Engineer: The target is eukaryotic translation initiation factor 4C: KPSGKGGKNRRRGKNENESEKRELVFKEDGQEYAQVIKMLGNGRLEAMCFDGVKRLCHIRGKLRKKVWINTSDIILVGLRDYQDNKADVILKYNADEARSLKAYGELPEHGEDHLSPGVQDQPG

The starting antibody Fv, numbered sequentially along its heavy (H:) and light (L:) chains, is: VH: QVQLVQSGAEVKKPGSSVKVSCKASGGTDDSYVSIWVRQAPGQGLEWMGRIFPILGLTNYAQKFQGRVTITADKSTTTAYMELSSLRSEDTAVYYCARQGQDEDGKRRDDWGQGTLVTVSS VL: DIQMTQSPSTLSASVGDRVTITCRASQSVYSYLAWYQQKPGKAPKLLIYKASTLYSGVPSRFSGSGSGTEFTLTISSLQPDDFATYYCQQYHRYPETFGQGTKLEIK

Predicted complex (target, then binder):
Amino acid sequence: KPSGKGGKNRRRGKNENESEKRELVFKEDGQEYAQVIKMLGNGRLEAMCFDGVKRLCHIRGKLRKKVWINTSDIILVGLRDYQDNKADVILKYNADEARSLKAYGELPEHGEDHLSPGVQDQPG
Amino acid sequence: QVQLVQSGAEVKKPGSSVKVSCKASGGTDDSYVSIWVRQAPGQGLEWMGRIFPILGLTNYAQKFQGRVTITADKSTTTAYMELSSLRSEDTAVYYCARQGQDEDGKRRDDWGQGTLVTVSS
Amino acid sequence: DIQMTQSPSTLSASVGDRVTITCRASQSVYSYLAWYQQKPGKAPKLLIYKASTLYSGVPSRFSGSGSGTEFTLTISSLQPDDFATYYCQQYHRYPETFGQGTKLEIK
Repeated sequence: KPSGKGGKNRRRGKNENESEKRELVFKEDGQEYAQVIKMLGNGRLEAMCFDGVKRLCHIRGKLRKKVWINTSDIILVGLRDYQDNKADVILKYNADEARSLKAYGELPEHGEDHLSPGVQDQPG
Repeated sequence: QVQLVQSGAEVKKPGSSVKVSCKASGGTDDSYVSIWVRQAPGQGLEWMGRIFPILGLTNYAQKFQGRVTITADKSTTTAYMELSSLRSEDTAVYYCARQGQDEDGKRRDDWGQGTLVTVSS
Repeated sequence: DIQMTQSPSTLSASVGDRVTITCRASQSVYSYLAWYQQKPGKAPKLLIYKASTLYSGVPSRFSGSGSGTEFTLTISSLQPDDFATYYCQQYHRYPETFGQGTKLEIK
């Protein structure tokens, strides 16, 4: 007799990452929040850090196995002692975490009737 | 060497708005932060807000939230700060600045010459 | 907002003196602290960033130290060009607040 278990596993996928309740991580000494500008491949990306510096960031292999990082994601990076234009990705924030960081005043926001002219520069 | 040239002095009535421009010449790339700081007569420096032109994101000091709008036009290399609902205590010199990095990754700061805005009835 | 408090508010000194200006933050700003010099009618000029890194073109008589909540700007041998107002600024969190300034006057 087949013990079936009929299609159970309707695993909803939504959840690759764990958008669960991990504690919100704030930046500490030697760290900065950033937004990904461009994925470069091979575990590298370019991000605009909110201290005003654009940095080449490396994603360590363990993190790459856990999360998928794309352009526009909000991340936390660890800065270098010298070589201020490089950093290492520590974690990627999910949408709820980014909203919480904005509410705490940690991240920049879009302006109200915003739409800075410089945003639409695809060309180039 | 980036030079920042701001628009000229303005005299405004209470309740009106002012829009100060800050044009850059000789820039190297667009990954800078444009910052606005003001200084009332005889007073210290007061940070107003910033824009990240490459991202289109801003931060404003809470004191100015709702009255200030900072924008950047990359095609003309010009940033703008508009302050509305002016009051006499908004009389100040308004400075723009750019914070970025040189080719070696070292910090580079450039400041405009300042724009006096006088608000009087 | 992080409050930045400078002391002294006014300092009188002579050419050749060693002067020290202090800056205290209401909460830790780690090493994200800058020092600016401003002369009347002119825009501020960056002297030190990252608490102790000398900005390009700034004379080596200027130095900065400190981290966390207490910071110091030192001018080792005051020159006539150094009479100005000095501001500290934290840039750990926006608004990137300035101290109230220290006016360095010739004695």

Analyst: Every structure and outcome here is a computer prediction, with nothing measured in a lab.

Engineer: The first candidate combines H:p.Phe52Ile, L:p.His92Tyr and L:p.Glu96Tyr. H:Phe52 rests on target Met48, Phe50 and Pro108, L:His92 hydrogen-bonds through its backbone to target Lys27, and L:Glu96 has no stable contact. Would binding differ?

Analyst: Yes, it is predicted to strengthen, making this the working design. The pose shifts. H:Ile52 keeps target Met48 and Phe50, while L:Tyr92 bonds to the backbone of target Lys27 and packs against Lys27 and Glu106. L:Tyr96 makes no lasting contact. The added packing may help, but no change is isolated.

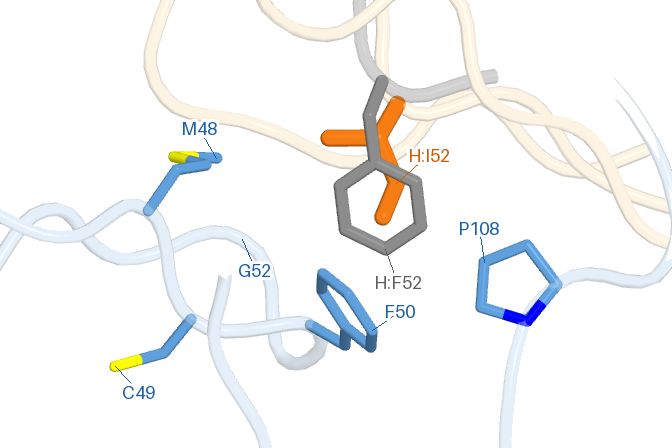
H:p.Phe52Ile near target Met48, Phe50 and Pro108, with the old side chain gray, the new one orange and target residues blue. Throughout, dashed lines are the polar contacts of just the one model drawn; some don't hold up in repeat predictions, and the text doesn't count them.

Engineer: H:Asp109 has no regular target contact. Predict the consequence of H:p.Asp109Ile.

Analyst: Probably no real change in engagement, so the working design stays. The isoleucine also lacks contacts, and the pose shifts with scattered gains and losses.

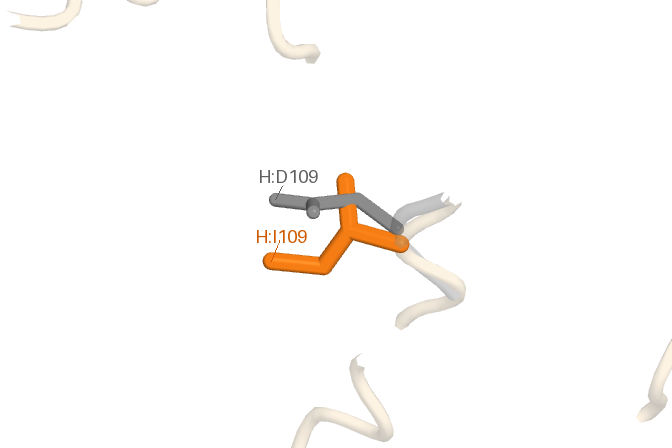
H:p.Asp109Ile, with the old binder laid onto the new pose and no target residue close enough to draw.

Engineer: Judge H:p.Ser31Val with H:p.Leu57Glu. The serine touches target Lys54 and bonds to the backbone there and at Gly52; the leucine lies against target Phe50 and Pro108. Does binding drop?

Analyst: Yes, predicted binding drops sharply, and no reliable pose emerges. Losing a hydroxyl and putting charge against a nonpolar patch are both plausible causes.

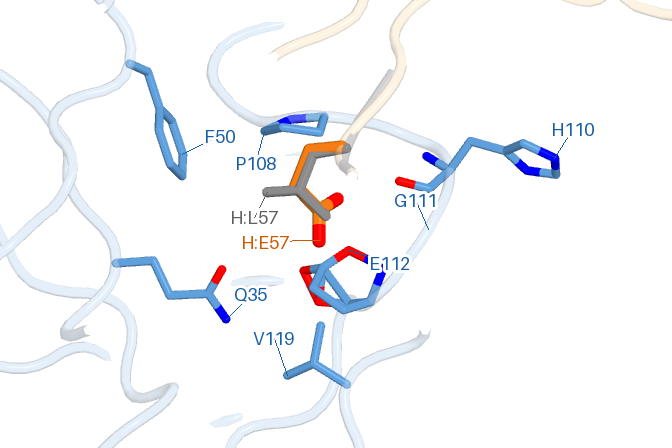
H:p.Leu57Glu laid onto the earlier pose, near target Phe50, Pro108 and His110.

Engineer: Neither H:Gly100 nor L:Pro95 consistently touches the target. Does H:p.Gly100Ser with L:p.Pro95Arg bind less or more avidly?

Analyst: More avidly, by prediction, and both carry forward. Neither new residue makes a stable contact, but the pose moves and L:Tyr94 gains a hydrogen bond to target Glu32 and packing on Phe50. Replacing glycine and proline may reshape the loops.

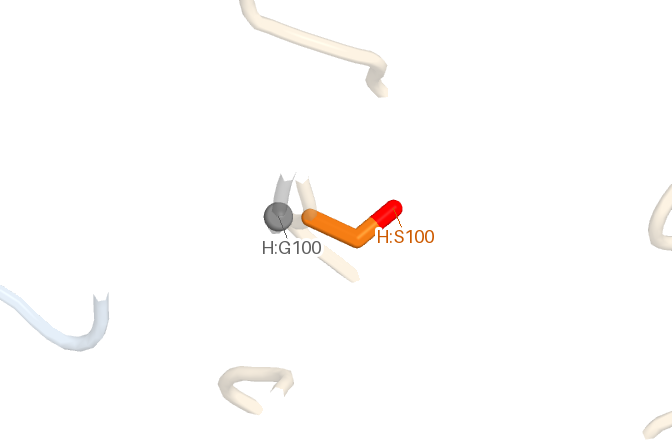
H:p.Gly100Ser, with the old binder laid onto the new pose and no target residue within drawing range.

Engineer: Suppose we introduce H:p.Glu103Tyr and L:p.Tyr94Val. The glutamate has no settled contact; the tyrosine bonds to target Glu32 and packs against it, Phe50, Leu107 and Pro108. What happens?

Analyst: Predicted binding decreases. H:Tyr103 reaches target Leu40, Glu46, Leu56 and Asn85, but L:Val94 only grazes target Phe50 and Asp51. Losing the ring and hydroxyl may outweigh the new contacts.

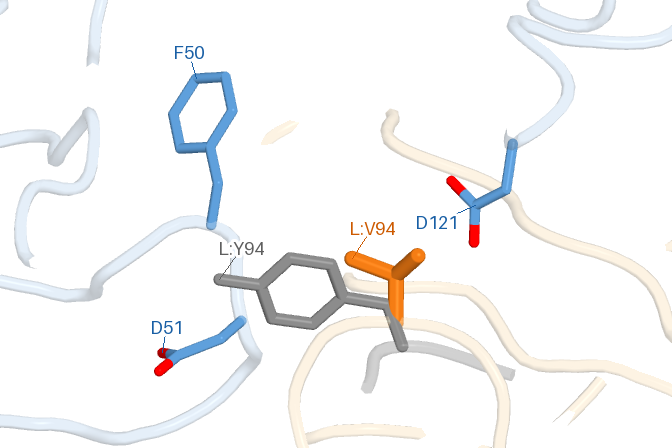
L:p.Tyr94Val near target Phe50 and Asp51, with the old binder laid onto the new pose.

Engineer: H:Ile52 contacts target Met48 and Phe50, and H:Leu57 also meets that Phe50. Would H:p.Ile52Phe with H:p.Leu57Gly alter binding?

Analyst: Yes, it is expected to be much weaker. H:Phe52 regains its starting contacts, but H:Gly57 leaves target Phe50 and merely brushes Pro108, Glu109 and His110. Both candidates replacing H:Leu57 fare badly, suggesting its nonpolar bulk matters, though neither changes it alone.

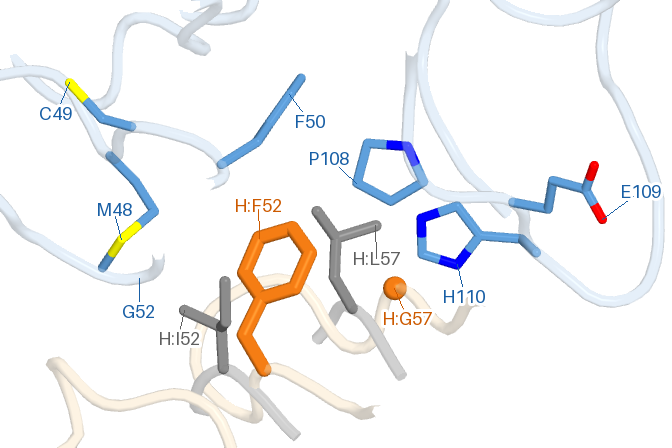
H:p.Ile52Phe and H:p.Leu57Gly near target Met48, Phe50 and Pro108.

Engineer: Predict the effect of H:p.Arg50Ile, H:p.Asn59His and H:p.Asp104Glu. The old residues respectively bond to target Phe50's backbone, pack on Pro108 and skim Asn85.

Analyst: Probably far weaker engagement. H:Ile50 loses contact, H:His59 only grazes target Pro108 and His110, and H:Glu104 still skims target Asn85. The pose shifts and nearby heavy-chain packing loosens, perhaps because isoleucine cannot supply arginine's hydrogen bond.

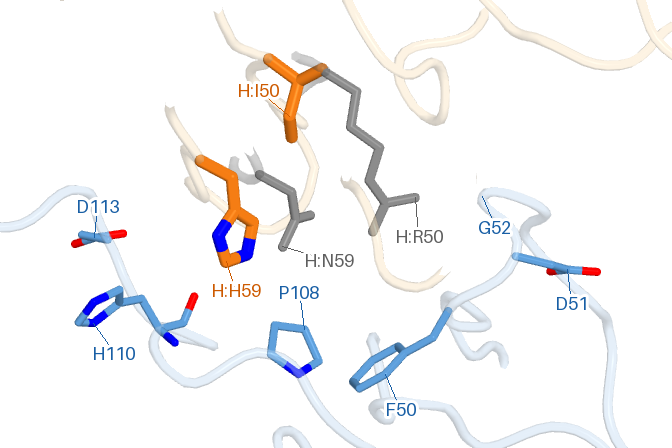
H:p.Asn59His and H:p.Arg50Ile near target Phe50, Asp51 and Pro108.

Engineer: Judge L:p.Tyr91Thr, where the tyrosine has no persistent target contact. Does binding drop?

Analyst: No, it climbs in the prediction, giving a new working design. The pose shifts, but threonine has no persistent contact either, so contacts don't explain the gain.

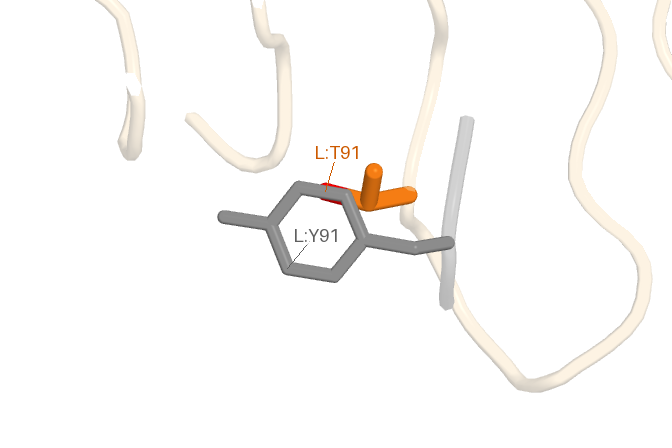
L:p.Tyr91Thr, with no target residue near enough to show.

Engineer: H:Asp109 makes no stable contact, and L:Tyr96 just brushes target Asp51. Does H:p.Asp109Ile with L:p.Tyr96Phe bind less or more avidly?

Analyst: More avidly, as modelled, and both are kept. Neither new residue holds the target, but H:Gln99 now bonds to target Asp51's backbone, and H:Arg107 forms a salt bridge with that aspartate and packs on target Val53. Removing the hydroxyl may free Asp51 for these partners. The heavy-chain change alone was neutral, but in an earlier design, so credit remains uncertain.

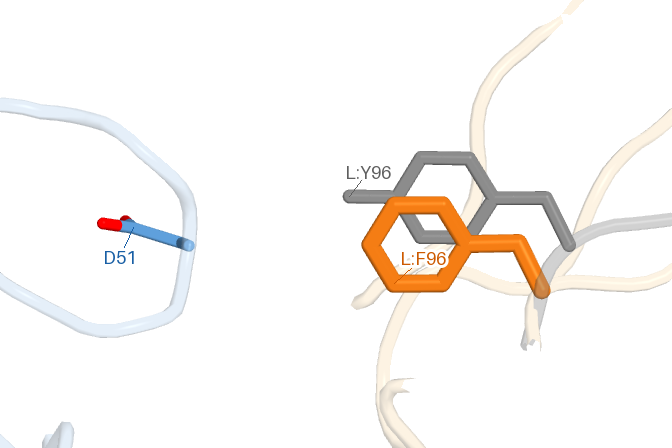
L:p.Tyr96Phe beside target Asp51.

Engineer: Take H:p.Arg50Ile, L:p.Tyr30Gln and L:p.Ser31Ala. The arginine bonds to target Phe50's backbone, the tyrosine covers target Glu28 and Asp29, and the serine bonds to that Asp29. What happens?

Analyst: Predicted binding decreases greatly. L:Gln30 bonds to target Asp29, but H:Ile50 and L:Ala31 lose contact, and other light-chain hydrogen bonds disappear. Replacing H:Arg50 is again suspect, though again not isolated.

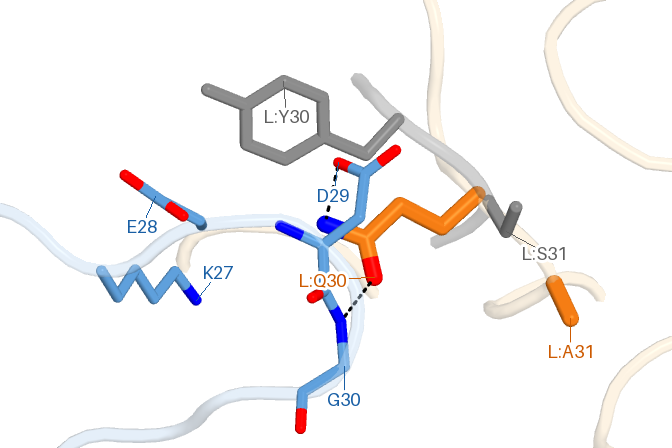
L:p.Tyr30Gln and L:p.Ser31Ala near target Lys27, Glu28 and Asp29.

Engineer: H:Arg107 forms salt bridges with target Asp51 and Asp84, packs on Val53 and sits near the like-charged Arg55. Would H:p.Arg107Asp bind differently?

Analyst: Yes, far more weakly in the prediction. The salt bridges vanish and the new carboxylate lies near target Asp84, probably turning attraction into repulsion.

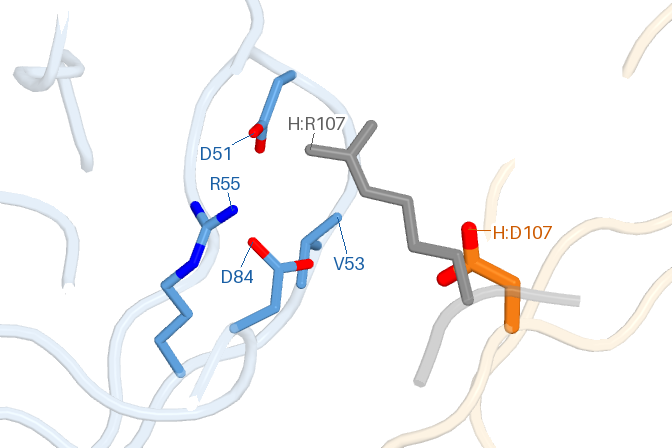
H:p.Arg107Asp among target Asp51, Val53, Arg55 and Asp84.

Engineer: L:Tyr94 now bonds to target Lys27 and Glu32 and packs against Glu32, Tyr33, Phe50 and Pro108. Predict the consequence of L:p.Tyr94Lys.

Analyst: Probably much weaker engagement. Lysine bonds to target Leu107's backbone and keeps only the Pro108 packing. Like valine, it lacks the hydroxyl-bearing ring that seems to suit this mixed polar and aromatic site.

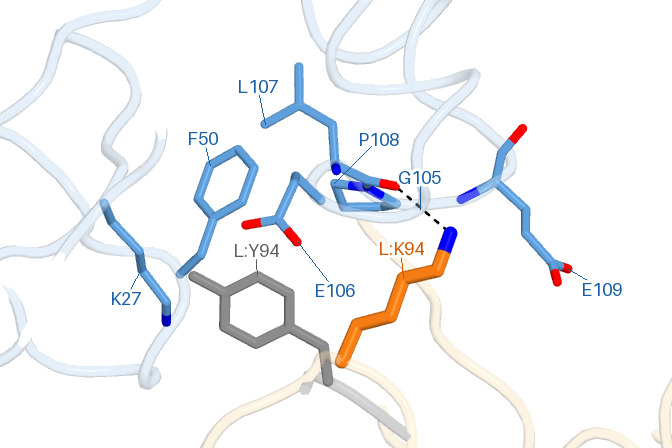
L:p.Tyr94Lys near target Lys27, Phe50, Leu107 and Pro108.

Engineer: Judge L:p.Tyr30Lys with L:p.Lys50Pro. The tyrosine lies on target Glu28 and Asp29, and the lysine pairs with target Asp84. Does binding drop?

Analyst: No, predicted binding holds about steady, and the working design stays. L:Pro50 loses the salt bridge, while L:Lys30 forms one with target Glu28 and bonds to Lys27's backbone. These may offset each other.

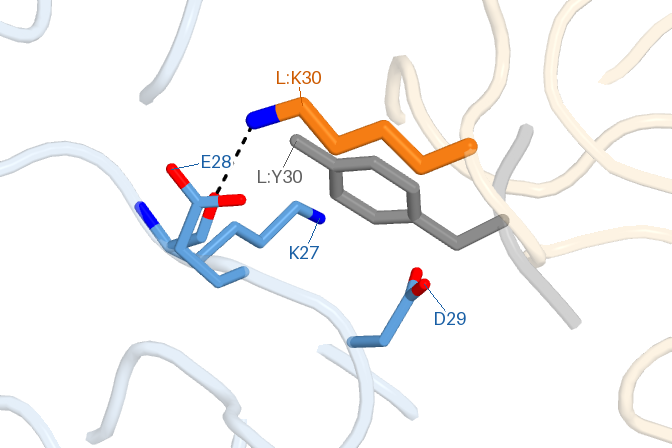
L:p.Tyr30Lys beside target Lys27, Glu28 and Asp29.

Engineer: H:Val33 touches target Gly52, and H:Leu55 nestles against target Gln35, Met48 and Phe50. Does H:p.Val33Gln with H:p.Leu55Gln bind less or more avidly?

Analyst: Much less avidly, by prediction. H:Gln33 adds a bond to target Asp51's backbone, and H:Gln55 one to target Gln35. However, H:Gln55 leaves target Phe50, and L:Tyr94 loses its hydrogen bonds. The new polar contacts apparently cannot compensate.

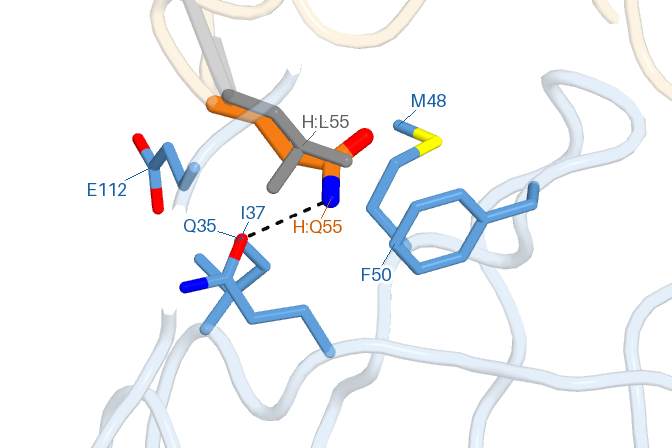
H:p.Leu55Gln near target Gln35, Met48 and Phe50.

Engineer: Suppose H:p.Leu55Ser replaces that same leucine, alongside L:p.Tyr92Glu, where the tyrosine packs on target Lys27 and bonds to it through its own backbone. What happens?

Analyst: Binding is expected to decrease. H:Ser55 bonds to target Gln35 but gives up the packing, L:Glu92 scarcely reaches target Lys27, and the H:Arg107 salt bridge to target Asp51 goes. Lost packing at either position could be responsible.

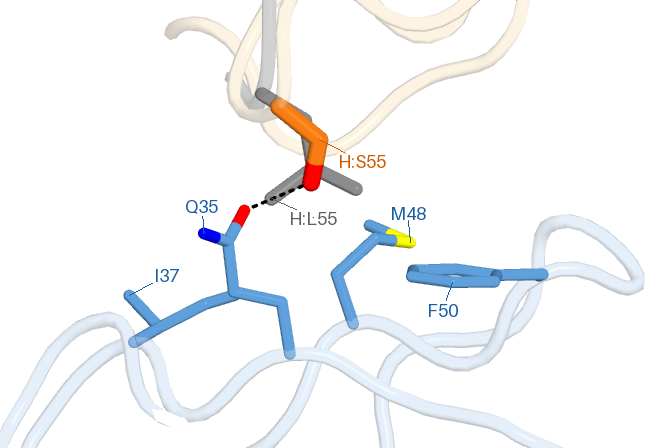
H:p.Leu55Ser near target Gln35, Met48 and Phe50.

Engineer: Which design comes out best overall?

Analyst: The working design, predicted to bind far better than the start, with a confidently modelled interface. It carries H:p.Phe52Ile, H:p.Gly100Ser, H:p.Asp109Ile, L:p.Tyr91Thr, L:p.His92Tyr, L:p.Pro95Arg and L:p.Glu96Phe: VH: QVQLVQSGAEVKKPGSSVKVSCKASGGTDDSYVSIWVRQAPGQGLEWMGRIIPILGLTNYAQKFQGRVTITADKSTTTAYMELSSLRSEDTAVYYCARQSQDEDGKRRIDWGQGTLVTVSS VL: DIQMTQSPSTLSASVGDRVTITCRASQSVYSYLAWYQQKPGKAPKLLIYKASTLYSGVPSRFSGSGSGTEFTLTISSLQPDDFATYYCQQTYRYRFTFGQGTKLEIK

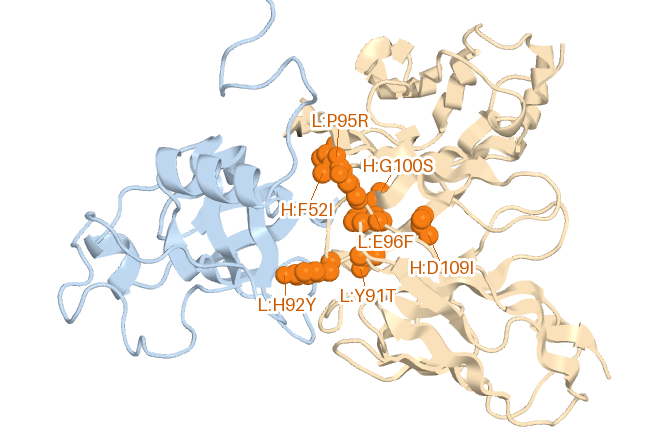
The final complex, with the target pale blue, the binder pale orange and side chains differing from the start as orange spheres.

Engineer: What does this target want from a binder?

Analyst: The predictions most clearly favor a positive H:Arg107 facing target Asp51 and Asp84, and an aromatic, hydrogen-bonding L:Tyr94 reaching target Glu32 and Phe50. Combined changes also point to nonpolar H:Ile52, H:Leu55 and H:Leu57 over target Met48, Phe50 and Pro108, a hydrogen-bond donor at H:Arg50, and L:Tyr92 against target Lys27. Gains often come from loop residues with little direct contact, such as L:Thr91. The predictions argue against negative charge at H:107, losing the ring at L:94, and tiny or polar replacements for those leucines, even when they add a hydrogen bond.